# A helical minibinder against a DUF995 protein

The target is a DUF995 domain-containing protein from Lichenibacterium, and the sequence used here may represent just one domain of it.

Target sequence: MGGRWIEIGMAVVLVGAPLAARADDPPAPASTPALAGAAAWARVVGNTVTGTTPDGPYSELFAPDGTLTIVDNDGKADGRWALKGDKICTRVDDEEEECRAVEAQGADGAFVDEGGTRYPFTILPGNPKGL

The starting design is a minibinder of 94 residues: QSLTPAQEAFVNENFFGKSLPEGVEFSELFKSEEDRKKMEKFMKSVVEEYEKSGKSLEEVKTEKFNELSLDEKVEILKIQEVAKEKMEEFEKQQ

Folding the sequences together gives this model.
Amino acid sequence: MGGRWIEIGMAVVLVGAPLAARADDPPAPASTPALAGAAAWARVVGNTVTGTTPDGPYSELFAPDGTLTIVDNDGKADGRWALKGDKICTRVDDEEEECRAVEAQGADGAFVDEGGTRYPFTILPGNPKGL
Amino acid sequence: QSLTPAQEAFVNENFFGKSLPEGVEFSELFKSEEDRKKMEKFMKSVVEEYEKSGKSLEEVKTEKFNELSLDEKVEILKIQEVAKEKMEEFEKQQ
């Protein structure tokens, strides 16, 4: 973990290459913008997120038309999402709707609940899980 | 460039989930002509690829959405939400 940016480009002061030496790699990525709200959500839509909750790993595909499919330890379920302002509201099966903030940076993201608890996820391009 | 009847059927099936109410024109689903043109351009690209490709509507919709820039994606998502809200409002007037 150690902050992937540190391991890739920033971490070492005296050991390994100085920060300038990493300029010889393929063009170093510009600072990847941290996104929130609708912009973060636009990174997620059409793609699959994977993450872990206390109940185990999950994968979730968010289609552009407002549908979603989730697979976890309990199996596969369908639902819907809506962008309401800068929050994403989801409802799986007949369960209660939940609205959360969303953040994204590169291939990483998180849902953030009302209490500020972060639920990190990784964004996988497309539908690699076949959902 | 107005949607064709086939393109309107696509809209009913995939972005609004239902037919437009009687007497409601597609343009009435948008806040502005600029928004309408942006949404129509995107939707037309989906319909044209769907008609040519033999792929499912879900595949084509996702592929065409993923070809958009981040700014364009944000615009389309926001325009789509407004259109869904207006569709619901018009149905209440029926």

The site on the target includes a helical stretch bearing Ala38, Ala39, Trp41, Ala42 and Arg43. Beside it lie Val45, a strand beginning with Gly46 and Asn47, and a loop containing Pro64 and Asp65. The starting binder meets this surface with its helices 3 and 4.

Every effect described here rests on a computer model's assessment of a predicted complex, so neither structures nor outcomes are measured. Each design makes one substitution in the incumbent, the best design up to that point, and is compared with it.

## Helix 4 against the target helix

The first substitution, L77V in binder helix 4, is predicted to diminish binding greatly. Leu77 rests against the target's Trp41, Ala42 and Val45, whereas the valine design cannot be placed on the target with confidence. Valine is also nonpolar, but it is shorter and branches close to the backbone, so it probably fails to fill the same space. The starting design remains the incumbent.

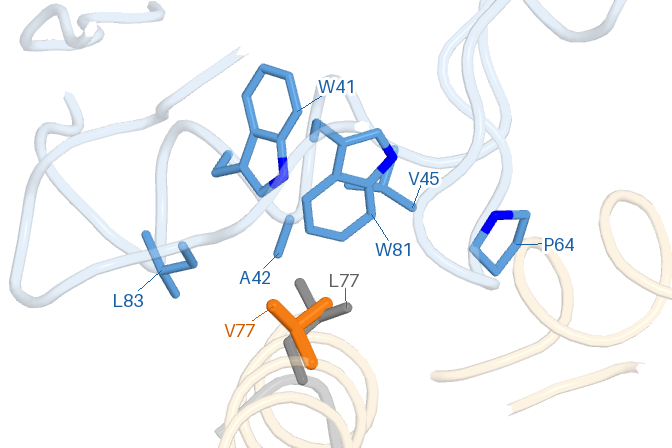
L77V near target Trp41, Ala42 and Val45, with the old side chain in gray, the new one in orange and target residues in blue. Throughout, dashed lines are the polar contacts of just the one model drawn; the description keeps to bonds found in a majority of the models.

With L70A, earlier in the same helix, the modelled interaction gets weaker. Leu70 lies against target Ala42 and Arg43, but alanine makes no consistent contact, and the binder shifts position. The leucine's nonpolar bulk seems to help seat this end of the helix, and it stays.

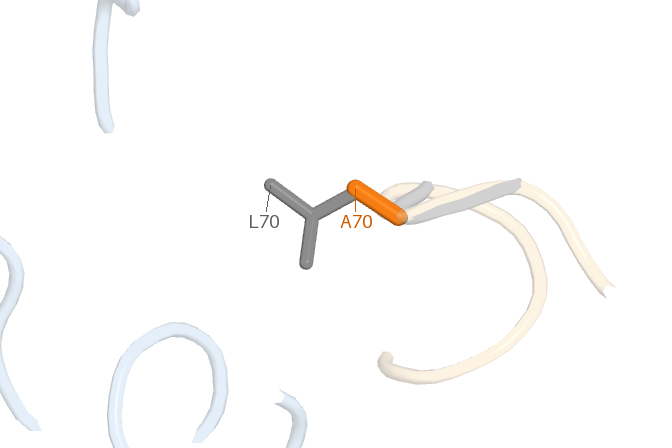
L70A, with the old binder overlaid on the new pose and no target residue near enough to draw.

## Around the Asp65 loop and the Gly46 strand

N14T, in binder helix 1, leaves predicted binding essentially unchanged. Asparagine and threonine both only graze target Asp65, so exchanging one small polar group for another here has little to act on. The substitution is not kept.

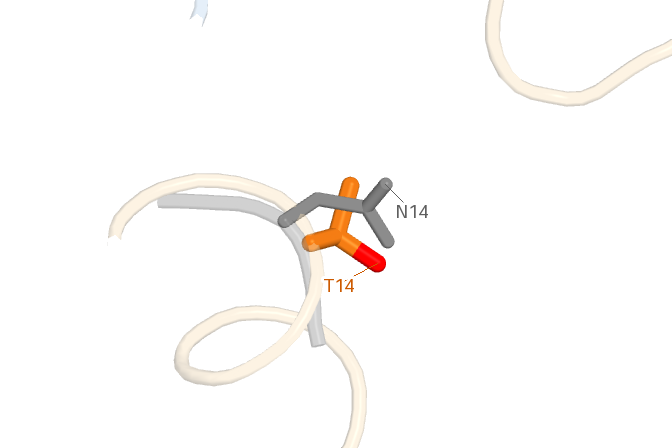
N14T, with no target residue close enough to be shown.

N66L, in binder helix 3, is predicted to boost binding. Asn66 merely brushes the target's Val45, Gly46 and Asn47, while leucine settles onto Gly46. Glycine has no side chain and leaves its backbone open to a neighbor, so a medium-sized nonpolar group plausibly covers it better than a polar amide does. This design becomes the incumbent.

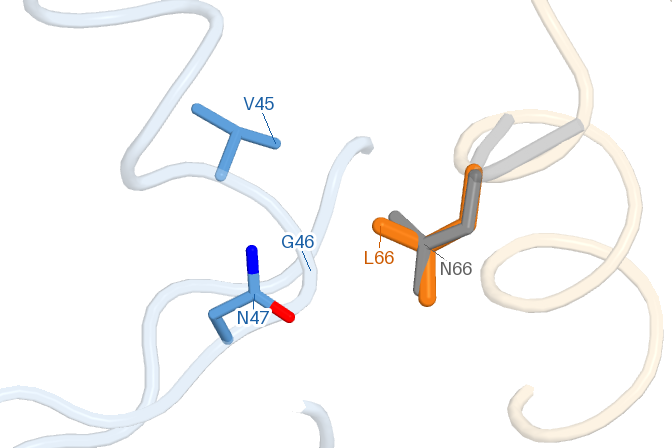
N66L beside target Val45, Gly46 and Asn47.

Back in helix 4, D71E makes no appreciable difference to the modelled interaction. Neither acidic side chain keeps any contact with the target, which suggests that glutamate's extra length goes unused. The binder retains Asp71.

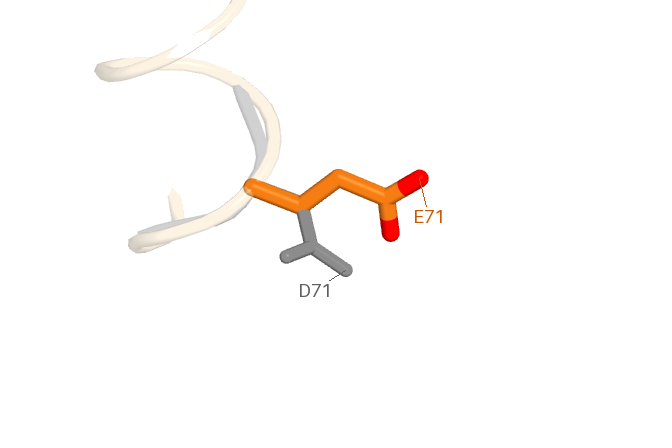
D71E, shown without target residues because none lies close enough.

## The surface from Ala38 to the Pro64 loop

V74N, also in helix 4, brings a large predicted loss. Val74 sits against target Ala38 and Ala39, and with asparagine the model finds no dependable arrangement of the complex. Alanine methyl groups cannot form hydrogen bonds, so an amide placed against them would probably give up water and receive little in return. Valine stays.

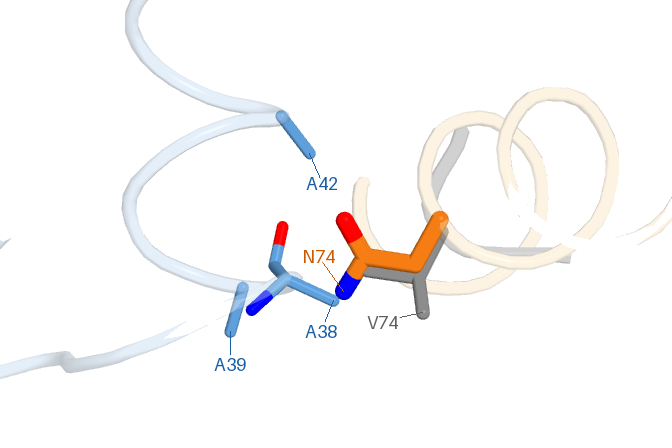
V74N near target Ala38, Ala39 and Ala42, with the variant overlaid on the earlier design's pose.

The design carrying F65L, in helix 3, is predicted to bind much worse. Leucine still touches target Val45 and Pro64, as the binder's Phe65 does. Elsewhere, binder Leu66 loses its hold on target Gly46, while binder Leu70 picks up target Leu35. The contacts alone hardly explain so large a drop, but a broad, rigid ring may cover the valine and proline more fully and steady the neighboring residues. Phe65 is retained.

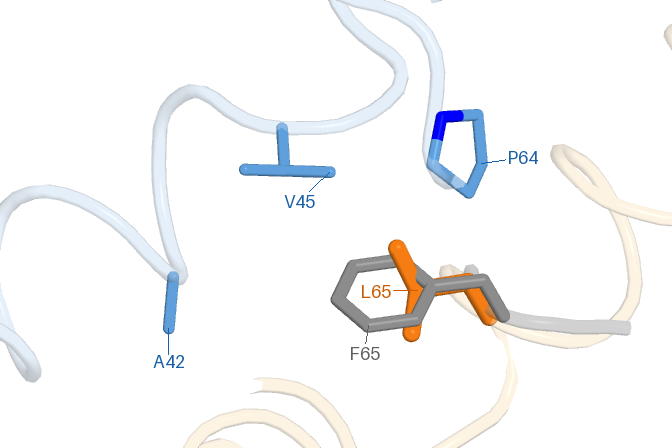
F65L with target Ala42, Val45 and Pro64.

When L77W is introduced, the modelled interaction gets much weaker. Leucine's fit against target Trp41, Ala42 and Val45 gives way to a complex with no reliable placement. Tryptophan is probably too bulky where valine was too short, so this spot appears to select for shape as well as nonpolar character. Leu77 stays.

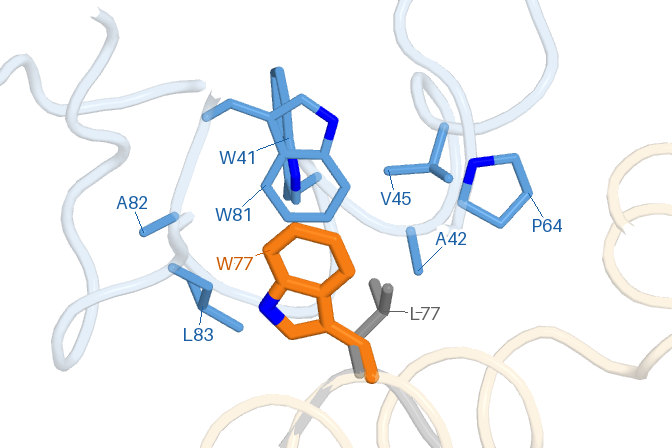
L77W near target Trp41, Ala42, Val45 and Pro64, with the variant superimposed on the earlier design's pose.

K84M, further along helix 4, is about neutral for predicted binding. Lys84 donates a hydrogen bond to the backbone of target Asp65, and methionine has no lasting target contact. Meanwhile, binder Glu81 gains a hydrogen bond to the backbone of target Gly85. Either the new bond compensates or the old one contributes little, and the incumbent stands.

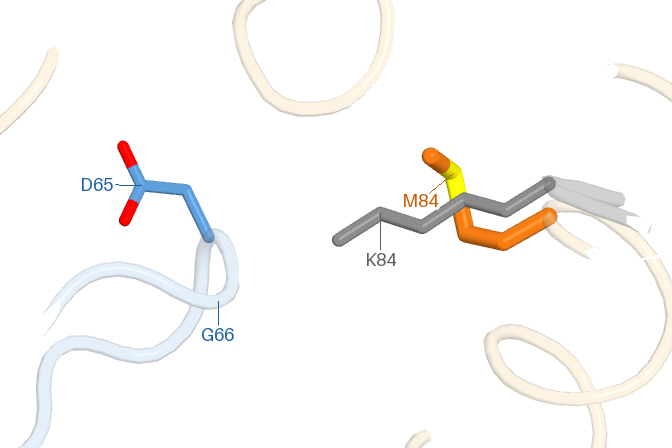
K84M next to target Asp65 and Gly66.

F65M is predicted to diminish binding sharply. In place of the phenyl ring lying on target Val45 and Pro64, the binder offers a flexible chain, and its position on the target becomes uncertain. Since neither leucine nor methionine stands in for Phe65, a flat aromatic face is the likely requirement. Such rings often stack well against proline, and this one is kept.

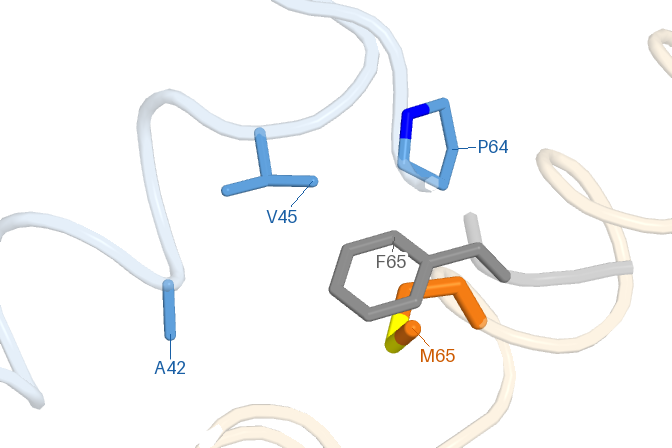
F65M alongside target Ala42, Val45 and Pro64.

## Facing Ala42 and Gly46

K73Y, in helix 4, produces a large predicted loss. The binder's Lys73 lies against target Ala42, but the tyrosine design has no well-defined bound position. Lysine can lay its slender hydrocarbon chain on a methyl group while keeping its charged tip in water, something a wide, neutral ring may be unable to imitate. Lysine stays.

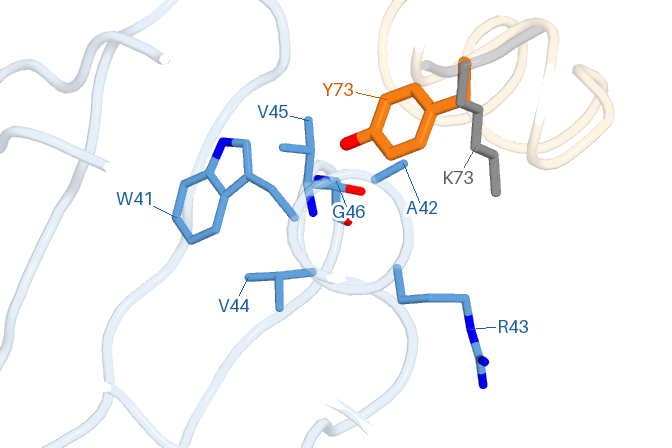
K73Y near target Ala42, Arg43 and Val45, with the variant placed on the earlier design's pose.

The K73F design is also predicted to bind far worse. Once again, replacing the lysine that touches target Ala42 leaves no trustworthy model of the complex. Phenylalanine lacks tyrosine's hydroxyl, so the shared difficulty is more likely the ring's bulk or the missing positive charge. The incumbent is unchanged.

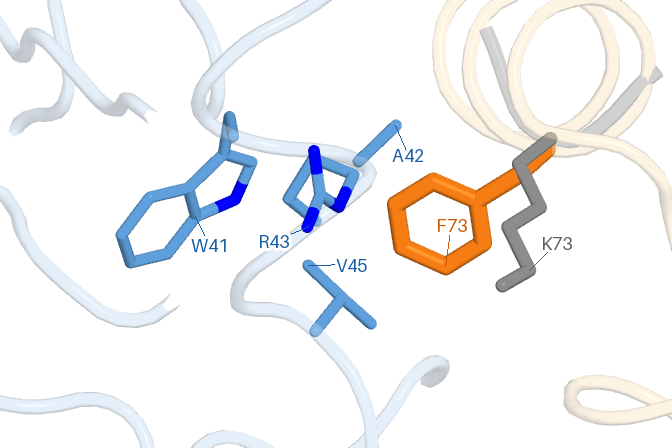
K73F overlaid on the earlier design's pose, near target Trp41, Ala42, Arg43 and Val45.

With L66Y, in helix 3, the modelled interaction gets far weaker. Whereas Leu66 covers target Gly46, tyrosine only skims target Asn47. The binder also loses the salt bridge from its Lys61 to target Asp65, the contact of its Phe65 with Pro64, and that of its Leu70 with Ala42, although Leu70 gains target Leu35. These scattered changes suggest that the large ring disturbs the seating of both helices. Leu66 is retained.

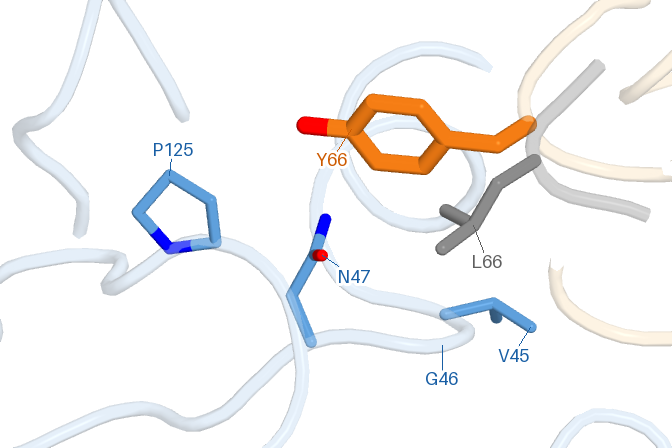
L66Y with target Val45, Gly46, Asn47 and Pro125.

L66S yields a predicted loss. The packing on target Gly46 disappears, and serine finds no regular partner. It is probably too short and polar to cover the strand, so leucine stays.

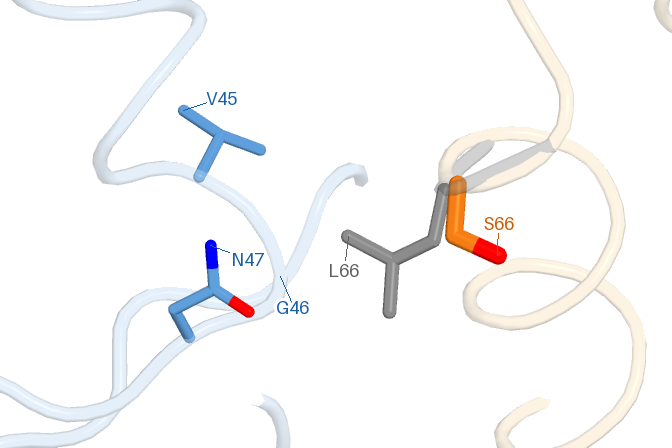
L66S opposite target Val45, Gly46 and Asn47.

L66K is likewise predicted to diminish binding. Lysine lies on target Gly46 as leucine does, and it adds hydrogen bonds to the Gly46 backbone and to Asn47. More contacts thus need not mean a better design. The new bonds may not repay the cost of stripping water from a charged group and immobilizing a long chain, and the leucine design remains the incumbent.

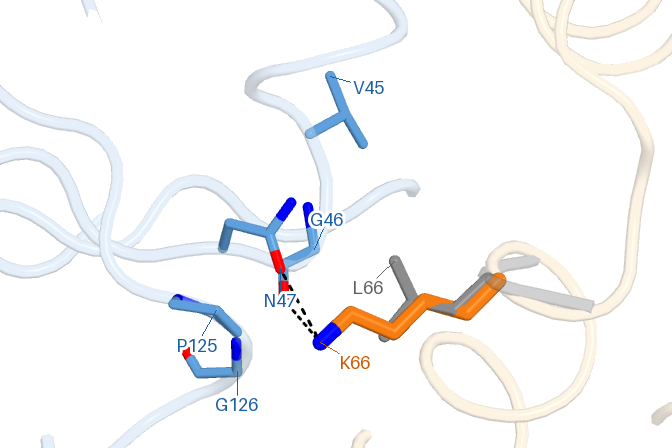
L66K near target Gly46, Asn47, Pro125 and Gly126.

Returning to helix 4, K73E makes the modelled interaction much weaker. Lysine's contact with target Ala42 is replaced by a complex that cannot be modelled with confidence. Glutamate has no ring, so bulk alone cannot account for all the results at this position. Lysine's positive charge, its long slim chain, or both may matter, though the contacts do not show which. Lys73 is kept.

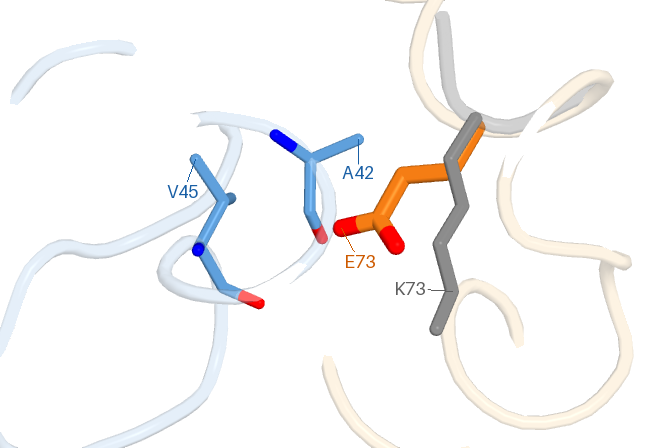
K73E near target Ala42 and Val45, with the variant set on the earlier design's pose.

## Helix 3 beside Asp65

E58S, in helix 3, gives a predicted gain. The binder's Glu58 has no persistent target contact in the incumbent, although in the starting design it lies near the like-charged target Asp65. Serine forms a hydrogen bond with that aspartate, so the benefit plausibly comes from replacing a negative charge with a small neutral donor.

The surrounding contacts also rearrange. Binder Phe16 comes to rest on target Gly66 and Arg80, and binder Glu13 approaches the like charge of Asp65. The binder's Lys61 loses its salt bridge to Asp65, and its Lys84 loses the bond to that residue's backbone. The gain therefore cannot be assigned to the new hydrogen bond alone. This design becomes the incumbent.

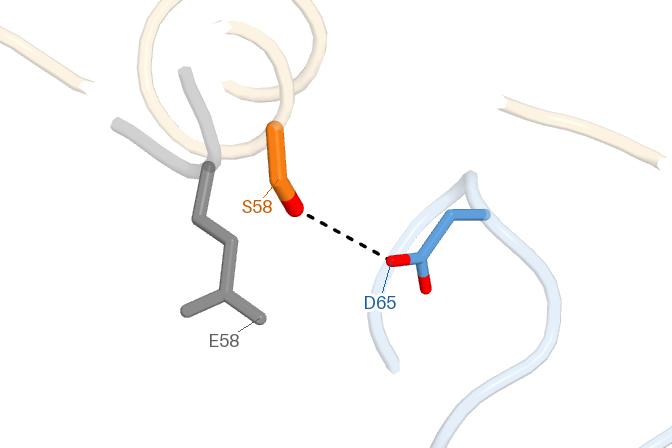
E58S with target Asp65.

## The whole interface

The best design overall carries N66L and E58S. It is predicted to bind far better than the starting design, and its interface is modelled with confidence.

Final sequence: QSLTPAQEAFVNENFFGKSLPEGVEFSELFKSEEDRKKMEKFMKSVVEEYEKSGKSLSEVKTEKFLELSLDEKVEILKIQEVAKEKMEEFEKQQ

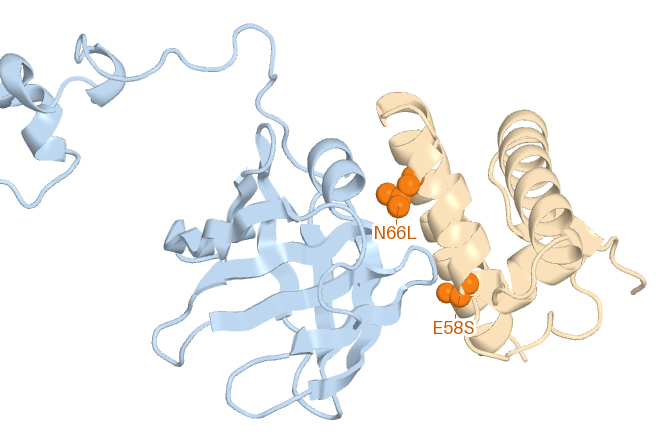
The final complex, with the target in pale blue, the binder in pale orange and the side chains that differ from the start as orange spheres.

The predictions favor a closely fitted nonpolar center. On binder helix 4, that means leucine at 77 against target Trp41, Ala42 and Val45, valine at 74 against Ala38 and Ala39, and leucine at 70 against Leu35, Ala42 and Arg43. Lysine is preferred at 73, over Ala42. On helix 3, they favor phenylalanine at 65 against target Val45 and Pro64, leucine at 66 over Gly46, and a small neutral hydrogen-bond donor, serine, at 58 beside Asp65. Binder positions 14, 71 and 84 tolerate the single alternative tried at each.

The predictions argue against shrinking binder residues 70 or 77, placing a polar amide at 74, or removing the ring at 65. They also disfavor bulky aromatics at 66, 73 or 77 and an acid at 58 or 73. At 66, a medium-sized nonpolar side chain is preferred to the polar and charged ones tried, even one that adds hydrogen bonds.